Client: The target is a Roadblock/LAMTOR2 domain-containing protein from Plasmodiophoridae.

Target sequence: MWCCRRPAGLSAQVSRQIQAKLREIETVFPRTVVSCIVTQTGELIAQQVKPDQERVDDLVLPIAQLKRAAEQFGSTLNQSSCPVVHLRGNRVMFSCYELGDHLLAFYTDMSGVDLMTYDTADADSRMGFIIADLRLLFQNLSI

Starting minibinder: SRRVKIPLDANGDFPELEGDPPLMQFAYRALVVLNDLYRRTRERAGERQPFLVEADLDAVEAAQ

This is the structural model for those sequences.
Amino acid sequence: MWCCRRPAGLSAQVSRQIQAKLREIETVFPRTVVSCIVTQTGELIAQQVKPDQERVDDLVLPIAQLKRAAEQFGSTLNQSSCPVVHLRGNRVMFSCYELGDHLLAFYTDMSGVDLMTYDTADADSRMGFIIADLRLLFQNLSI
Amino acid sequence: SRRVKIPLDANGDFPELEGDPPLMQFAYRALVVLNDLYRRTRERAGERQPFLVEADLDAVEAAQ
């Protein structure tokens, strides 16, 4: 677990609010296993890990590099948008969304779902609300 | 649509791609994360299942 620098007392409460919002991902992608917020340079800001799961400290740089590669590829198609990345395995899915200057990434246990045909369009729209709430929390930290 | 989907072959490799360096870099970085996905989910090493690398290039950032 990363220990972020915090203003006196307020960062602990904001940290709990961030953790609660990360748990809300399960309302969109059931059975989220691990979620994290990562800087574009591969620093871990926050992480929610279920009790029997491994932390993602060694993945933060690979996640940032993956997102950058997706953006570079998207630019060759005359798009400067921030792509949403989904990697679909047999039973789990990795997802990565832009969160302002940061990245929101998570693994979801999709057992019982046909991941090859699962449509993420509605899920992407619903994730927008969670991302908006998280953006507000980070704006308040810069006060 | 700008949704890019790159299935893995039976060996766990990308199919032969045309020489597009940005696409190859994206695919390489995806493999790094996919290898961790296999480990964390206890999917067996060497299990040669279809796997899909996907980017939705049409996704719009909130508050455009």

Consultant: Every structure and binding effect here is a model's prediction, with no assay behind it.

Client: Binder Glu54, on the second strand, pairs its backbone with target His86 and forms a salt bridge with target Arg88. I can only afford mutants that improve binding. Does E54D qualify?

Consultant: It doesn't; predicted binding is about flat. Asp54 loses the backbone bond but keeps the salt bridge and adds a hydrogen bond to target Thr120, so the shorter acid seems an even trade. The starting design remains our template, the best so far.

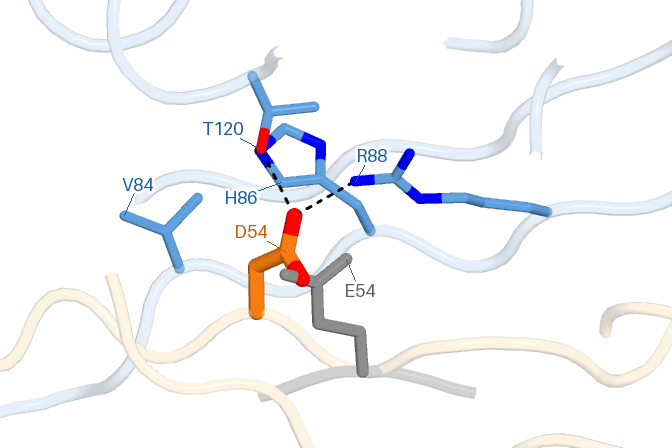
E54D near target His86, Arg88 and Thr120, with the old side chain gray, the new one orange and target residues blue. In every panel, a dashed line is a polar contact in that particular model; only those that persist from model to model count as bonds in the text.

Client: Pro22, in the binder's helix, rests against target Phe73 and Thr76. Would P22A hurt its grip?

Consultant: No, it is predicted to improve it. Ala22 touches only Phe73, so added contact is not the explanation; perhaps alanine suits the helix better. This mutant becomes the template.

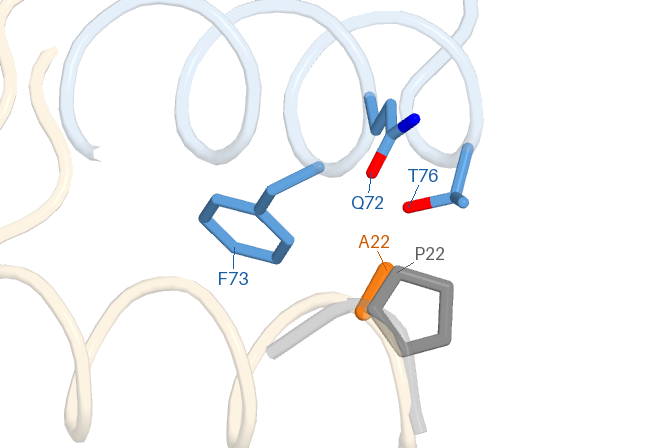
P22A with target Gln72, Phe73 and Thr76.

Client: Binder Arg3, on the first strand, hydrogen-bonds to target Thr120 and pairs with Asp124. Helix residue Ala30 meets target Leu87, and second-strand Leu57 meets target Gly74 and Gln79. How do R3K, A30G and L57I together change affinity?

Consultant: They probably lower it. Lys3 loses those partners and sits near the like-charged target Arg88, Gly30 hardly reaches Leu87, and Ile57 moves to target Phe73 and Pro83. Lost polar bonds or thinner packing could each be responsible. The template stays.

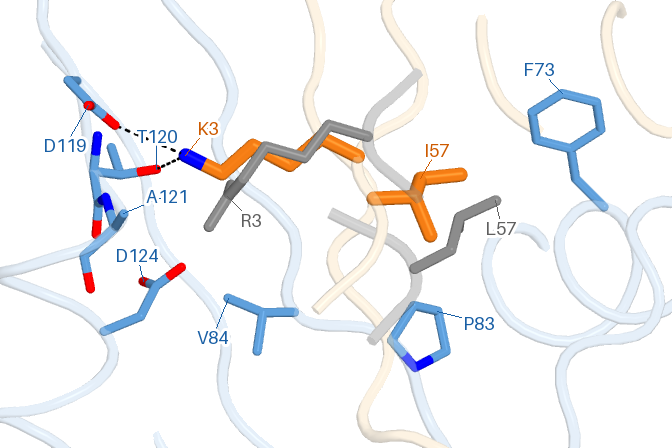
L57I and R3K with target Phe73, Pro83, Thr120 and Asp124.

Client: Arg40, late in the binder's helix, hydrogen-bonds to the backbone of target Glu54 and Arg55 and lies against Leu59 and Tyr107. Classify the effect of R40M on binding.

Consultant: Greatly decreased, in the prediction. Of those contacts, Met40 keeps only Leu59, and binder Arg39 also loses its salt bridge to target Glu54. Methionine offers a long nonpolar chain but cannot donate hydrogen bonds, which this target loop appears to need.

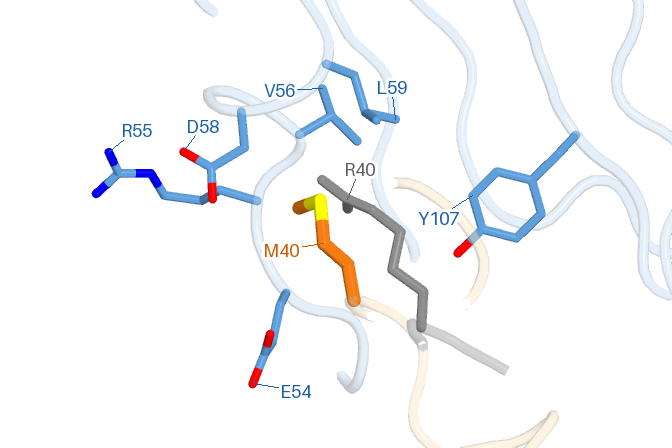
R40M with target Glu54, Arg55, Leu59 and Tyr107.

Client: Binder Arg39 makes that salt bridge from the helix, while the terminal Gln64 grazes target Arg135. Is R39K with Q64R worth my budget?

Consultant: No; predicted binding goes down. Neither new residue holds a steady contact, and binder Arg40 loses its hold on target Glu54 and Tyr107. Lysine may be a poor stand-in here despite its charge, though Q64R could share the blame.

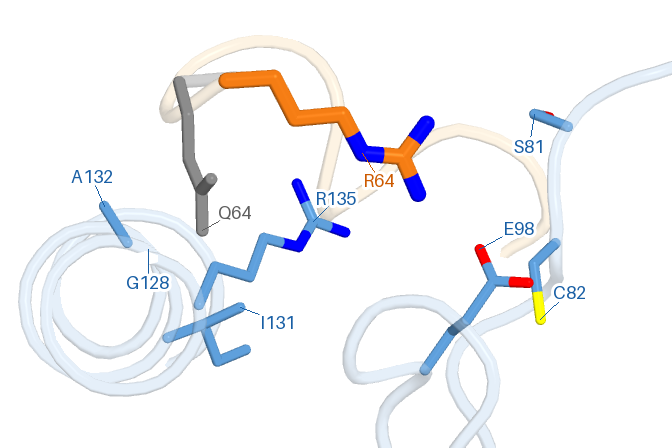
Q64R with target Ser81, Cys82 and Arg135.

Client: Phe26, in the binder's helix, sits among target Leu66, Ala69, Ala70, Phe73 and Val85. Would F26K weaken the interaction?

Consultant: Yes, it is predicted to weaken it severely. The model finds no reliable placement for the binder, so there are no new contacts to describe. Replacing an aromatic ring with a charge in this hydrophobic pocket is presumably very costly.

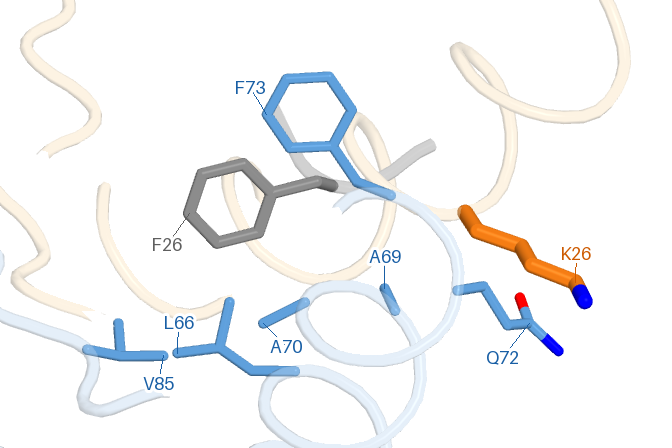
F26K laid onto the template's pose, with target Leu66, Ala69, Ala70, Phe73 and Val85.

Client: Take binder Phe26 in that pocket again, plus Phe51, which brushes target Arg88 and Gly89, and Glu54, which engages target His86, Arg88 and Thr120. What do F26Y, F51H and E54Q do to affinity?

Consultant: They probably lower it sharply, and the bound arrangement becomes uncertain. Tyrosine would bring a hydroxyl into a nonpolar site, and glutamine removes the charge facing Arg88. Either could matter, as could the histidine.

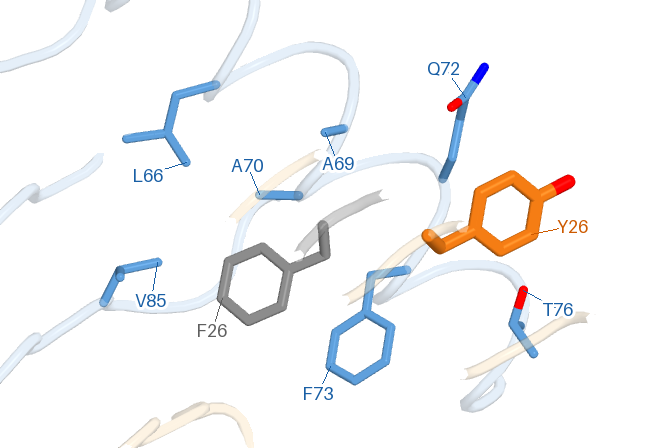
F26Y with target Leu66, Ala69, Ala70, Phe73 and Val85.

Client: The binder's helix sets Leu37 against target Val92, Phe94 and Tyr107, and its Glu54 still pairs with target Arg88. Is binding increased, decreased or unchanged by L37K with E54K?

Consultant: Much decreased, as modelled, with no trustworthy complex. One lysine would enter a hydrophobic patch and the other would face a positive charge. Both look unfavorable, but their effects cannot be separated.

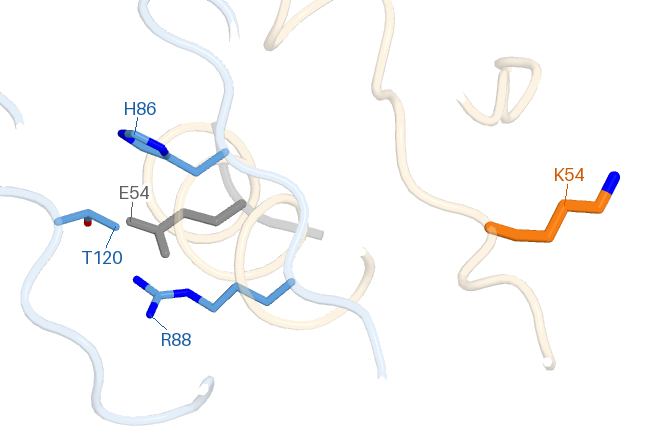
E54K laid onto the template's pose, with target His86, Arg88 and Thr120.

Client: Binder Val4, on the first strand, touches target Phe73. Val33, in the helix, nestles among target Pro62, Leu66, Leu87 and Phe94, and Val60, in the tail, skims target Cys82. Do V4N, V33L and V60A together earn a place in my budget?

Consultant: They don't; expected binding falls steeply, and the model cannot settle on a docking. Leucine may crowd a site that fits valine, or asparagine may spoil the nonpolar contact with Phe73. No single substitution is proven responsible.

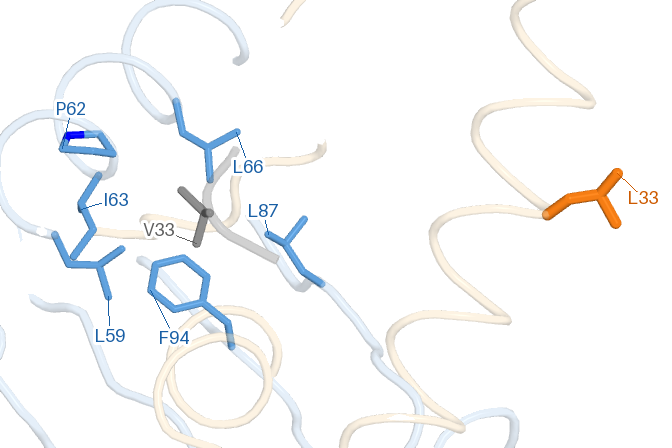
V33L laid onto the template's pose, with target Pro62, Leu66, Leu87 and Phe94.

Client: Binder Arg40 bonds to the backbone of target Glu54 and Arg55, and Gln64 lies loosely by target Arg135. Would R40W with Q64L hurt the grip?

Consultant: Yes, badly, according to the prediction, and the binder's position is left in doubt. A bulky tryptophan is unlikely to reproduce arginine's hydrogen bonds. That agrees with R40M, although Q64L may contribute.

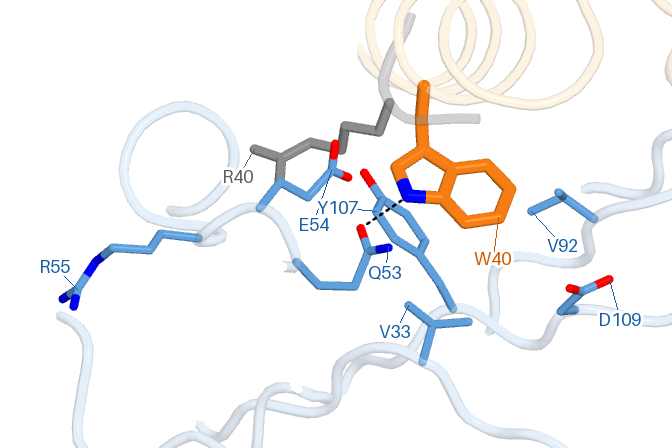
R40W with target Glu54, Arg55, Val92 and Tyr107.

Client: Binder Leu34 contacts target Leu87 from the helix, and Leu57 contacts target Gly74 and Gln79 from the second strand. How does affinity change with L34M and L57F?

Consultant: It probably rises a great deal. Met34 keeps the Leu87 contact. Phe57 keeps both of its neighbors, adds target Pro83 and makes a backbone hydrogen bond to target Ser81. The larger ring may fill this site better, but the credit belongs to the pair. Both join P22A in the template.

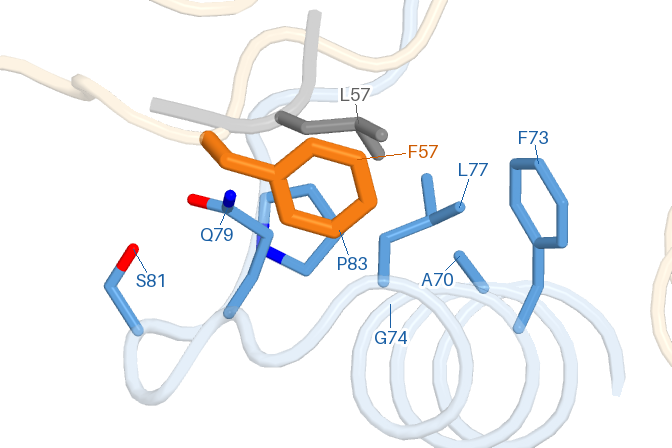
L57F with target Gly74, Gln79, Ser81 and Pro83.

Client: In this template, binder Glu54 retains its backbone pairing with target His86 and its salt bridge to Arg88. How would you classify E54D here?

Consultant: Essentially unchanged, by prediction. Asp54 preserves both interactions, while binder Arg3 loses its salt bridge to target Asp124. Charge seems to matter more than length at position 54. The template keeps glutamate.

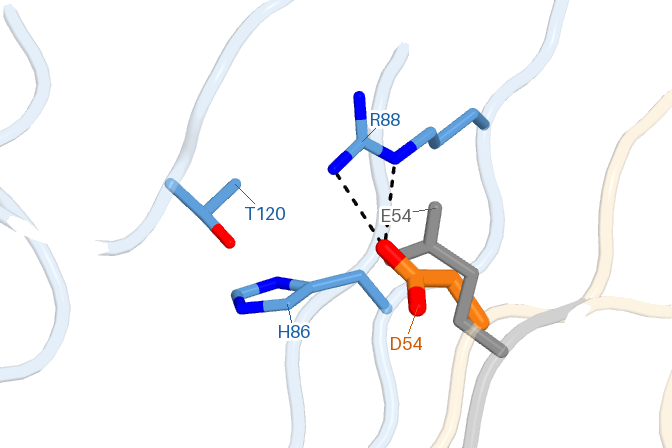
E54D with target His86, Arg88 and Thr120.

Client: Binder Phe26 fills the pocket by target Leu66 and Phe73, and Arg39 now pairs with target Glu54 and Asp58. Does F26Y with R39K qualify for my budget?

Consultant: No; computed binding drops heavily, and no dependable pose emerges. Both substitutions appeared in earlier mutants that lost ground, but neither has appeared alone. A buried hydroxyl and weakened salt bridges are both plausible causes.

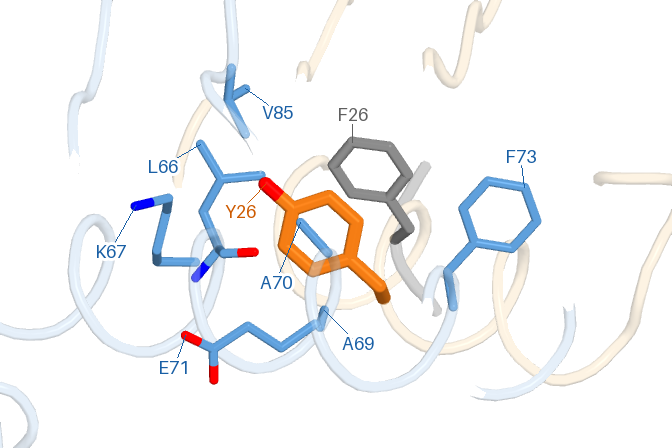
F26Y laid onto the template's pose, with target Leu66, Ala69, Ala70, Phe73 and Val85.

Client: Binder Leu37 meets target Val92, Phe94 and Tyr107, and Arg40 holds the target loop around Glu54. Leu52, on the second strand, pairs its backbone with target Arg88 and touches Met116. Would L37Y, R40F and L52K loosen the grip?

Consultant: Yes, the model expects a much weaker hold. Tyr37 exchanges Phe94 for target Val33. Phe40 lies against target Val34, Gln53 and Glu54 without arginine's hydrogen bonds. Lys52 keeps the backbone pairing but loses Met116 and puts a positive charge beside Arg88. The new packing apparently cannot offset those costs.

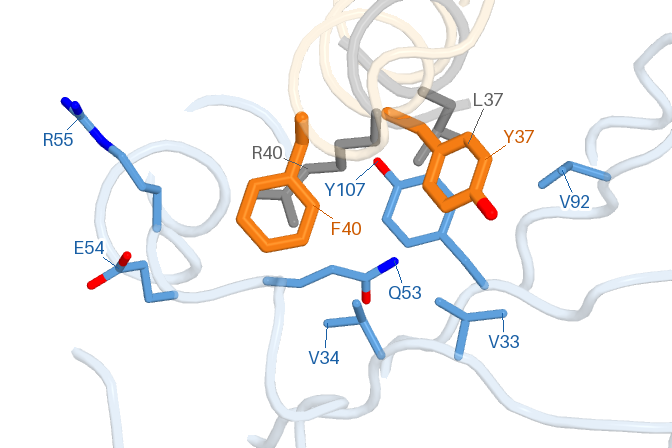
R40F and L37Y with target Val33, Val34, Glu54, Val92 and Tyr107.

Client: Glu43, in a binder loop, lies against target Arg91, and Val53, on the second strand, touches target Leu87. What happens to affinity with E43K and V53T?

Consultant: It probably falls a long way. The binder shifts, and although Lys43 finds a salt bridge with target Glu54, Thr53 has no lasting contact and binder Val33 also leaves Leu87. The charge reversal may pull the binder out of place, or threonine may be too polar for that surface.

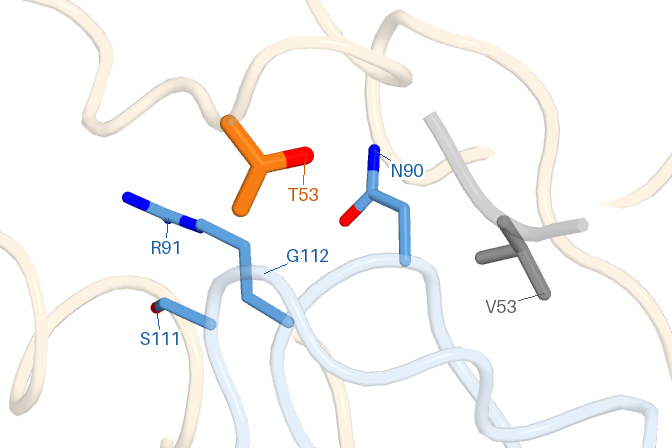
V53T, with the old binder laid onto the new pose, and target Asn90, Arg91, Ser111 and Gly112.

Client: Binder Asp20, in a loop, just reaches target Phe73. Pro50, starting the second strand, lightly touches target Arg88, Gly89 and Met116, and Glu54 engages target His86 and Arg88. Classify D20N, P50R and E54D together.

Consultant: Predicted binding is increased. Asn20 stays marginal, Arg50 only grazes target Asn90, and Asp54 keeps its partners. Nearby, binder Glu47 gains a backbone hydrogen bond to Asn90 and a salt bridge with target Arg91, perhaps because replacing proline lets that loop adjust. E54D alone was neutral, which points to the other substitutions or the combination. All three enter the template.

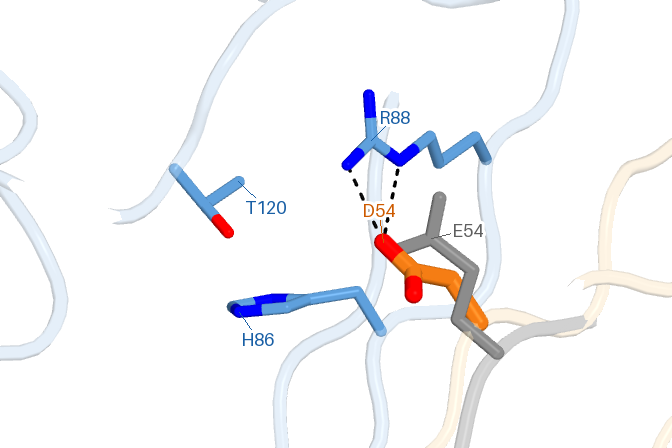
E54D with target His86, Arg88 and Thr120.

Client: Binder Arg40 bonds to the backbone of target Glu54 and Arg55, Asp54 pairs with target His86 and Arg88, and Glu61, in the tail, brushes target Ser80. Should my budget cover R40K, D54R and E61D?

Consultant: No; predicted binding goes far down, and the binder moves. Lys40 forms salt bridges with target Glu54 and Asp58 but lacks the backbone bonds. Arg54 loses the His86 pairing and the salt bridge, Asp61 remains peripheral, and binder Phe26 slips off target Phe73. Charge alone may not suffice at position 40, and the reversal at 54 probably adds to the damage.

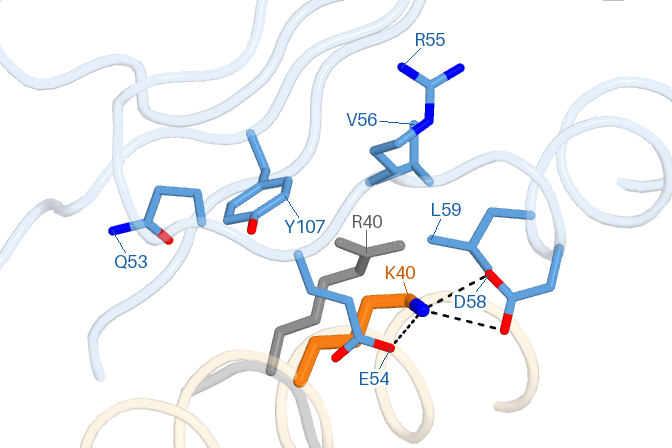
R40K with target Glu54, Arg55, Asp58, Leu59 and Tyr107.

Client: Which design comes out best overall?

Consultant: The template carrying D20N, P22A, L34M, P50R, E54D and L57F. It is predicted to bind far better than the start, with a confidently modelled interface.

Final sequence: SRRVKIPLDANGDFPELEGNPALMQFAYRALVVMNDLYRRTRERAGERQRFLVDADFDAVEAAQ

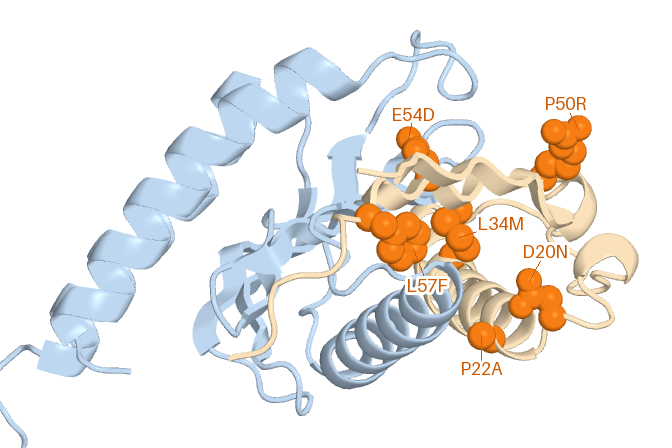
The whole final complex, with the target pale blue, the binder pale orange and side chains that differ from the start as orange spheres.

Client: What does this target want from a binder?

Consultant: The predictions favor a helix with a hydrophobic face: Phe26 in the pocket by target Leu66 and Phe73, Val33 by target Pro62 and Leu87, and Leu37 against target Phe94 and Tyr107. Alanine is preferred to proline at binder position 22. Toward the helix's end, they favor Arg40 donating hydrogen bonds to the backbone of target Glu54 and Arg55, with Arg39 supplying a salt bridge.

They also favor a strand whose positions 52, 54 and 56 pair with the backbone of target Arg88, His86 and Val84. It works best with nonpolar Leu52 and Val53 and either acid at 54, facing Arg88. The largest predicted gain comes from Phe57 together with Met34.

The clearest things to avoid are a charge in the Phe26 pocket and the loss of Arg40's hydrogen bonds. Tyrosine at binder position 26, leucine at 33, lysine at 37 or 39 and a positive charge at 52 or 54 also look unfavorable, though that evidence comes only from combined substitutions.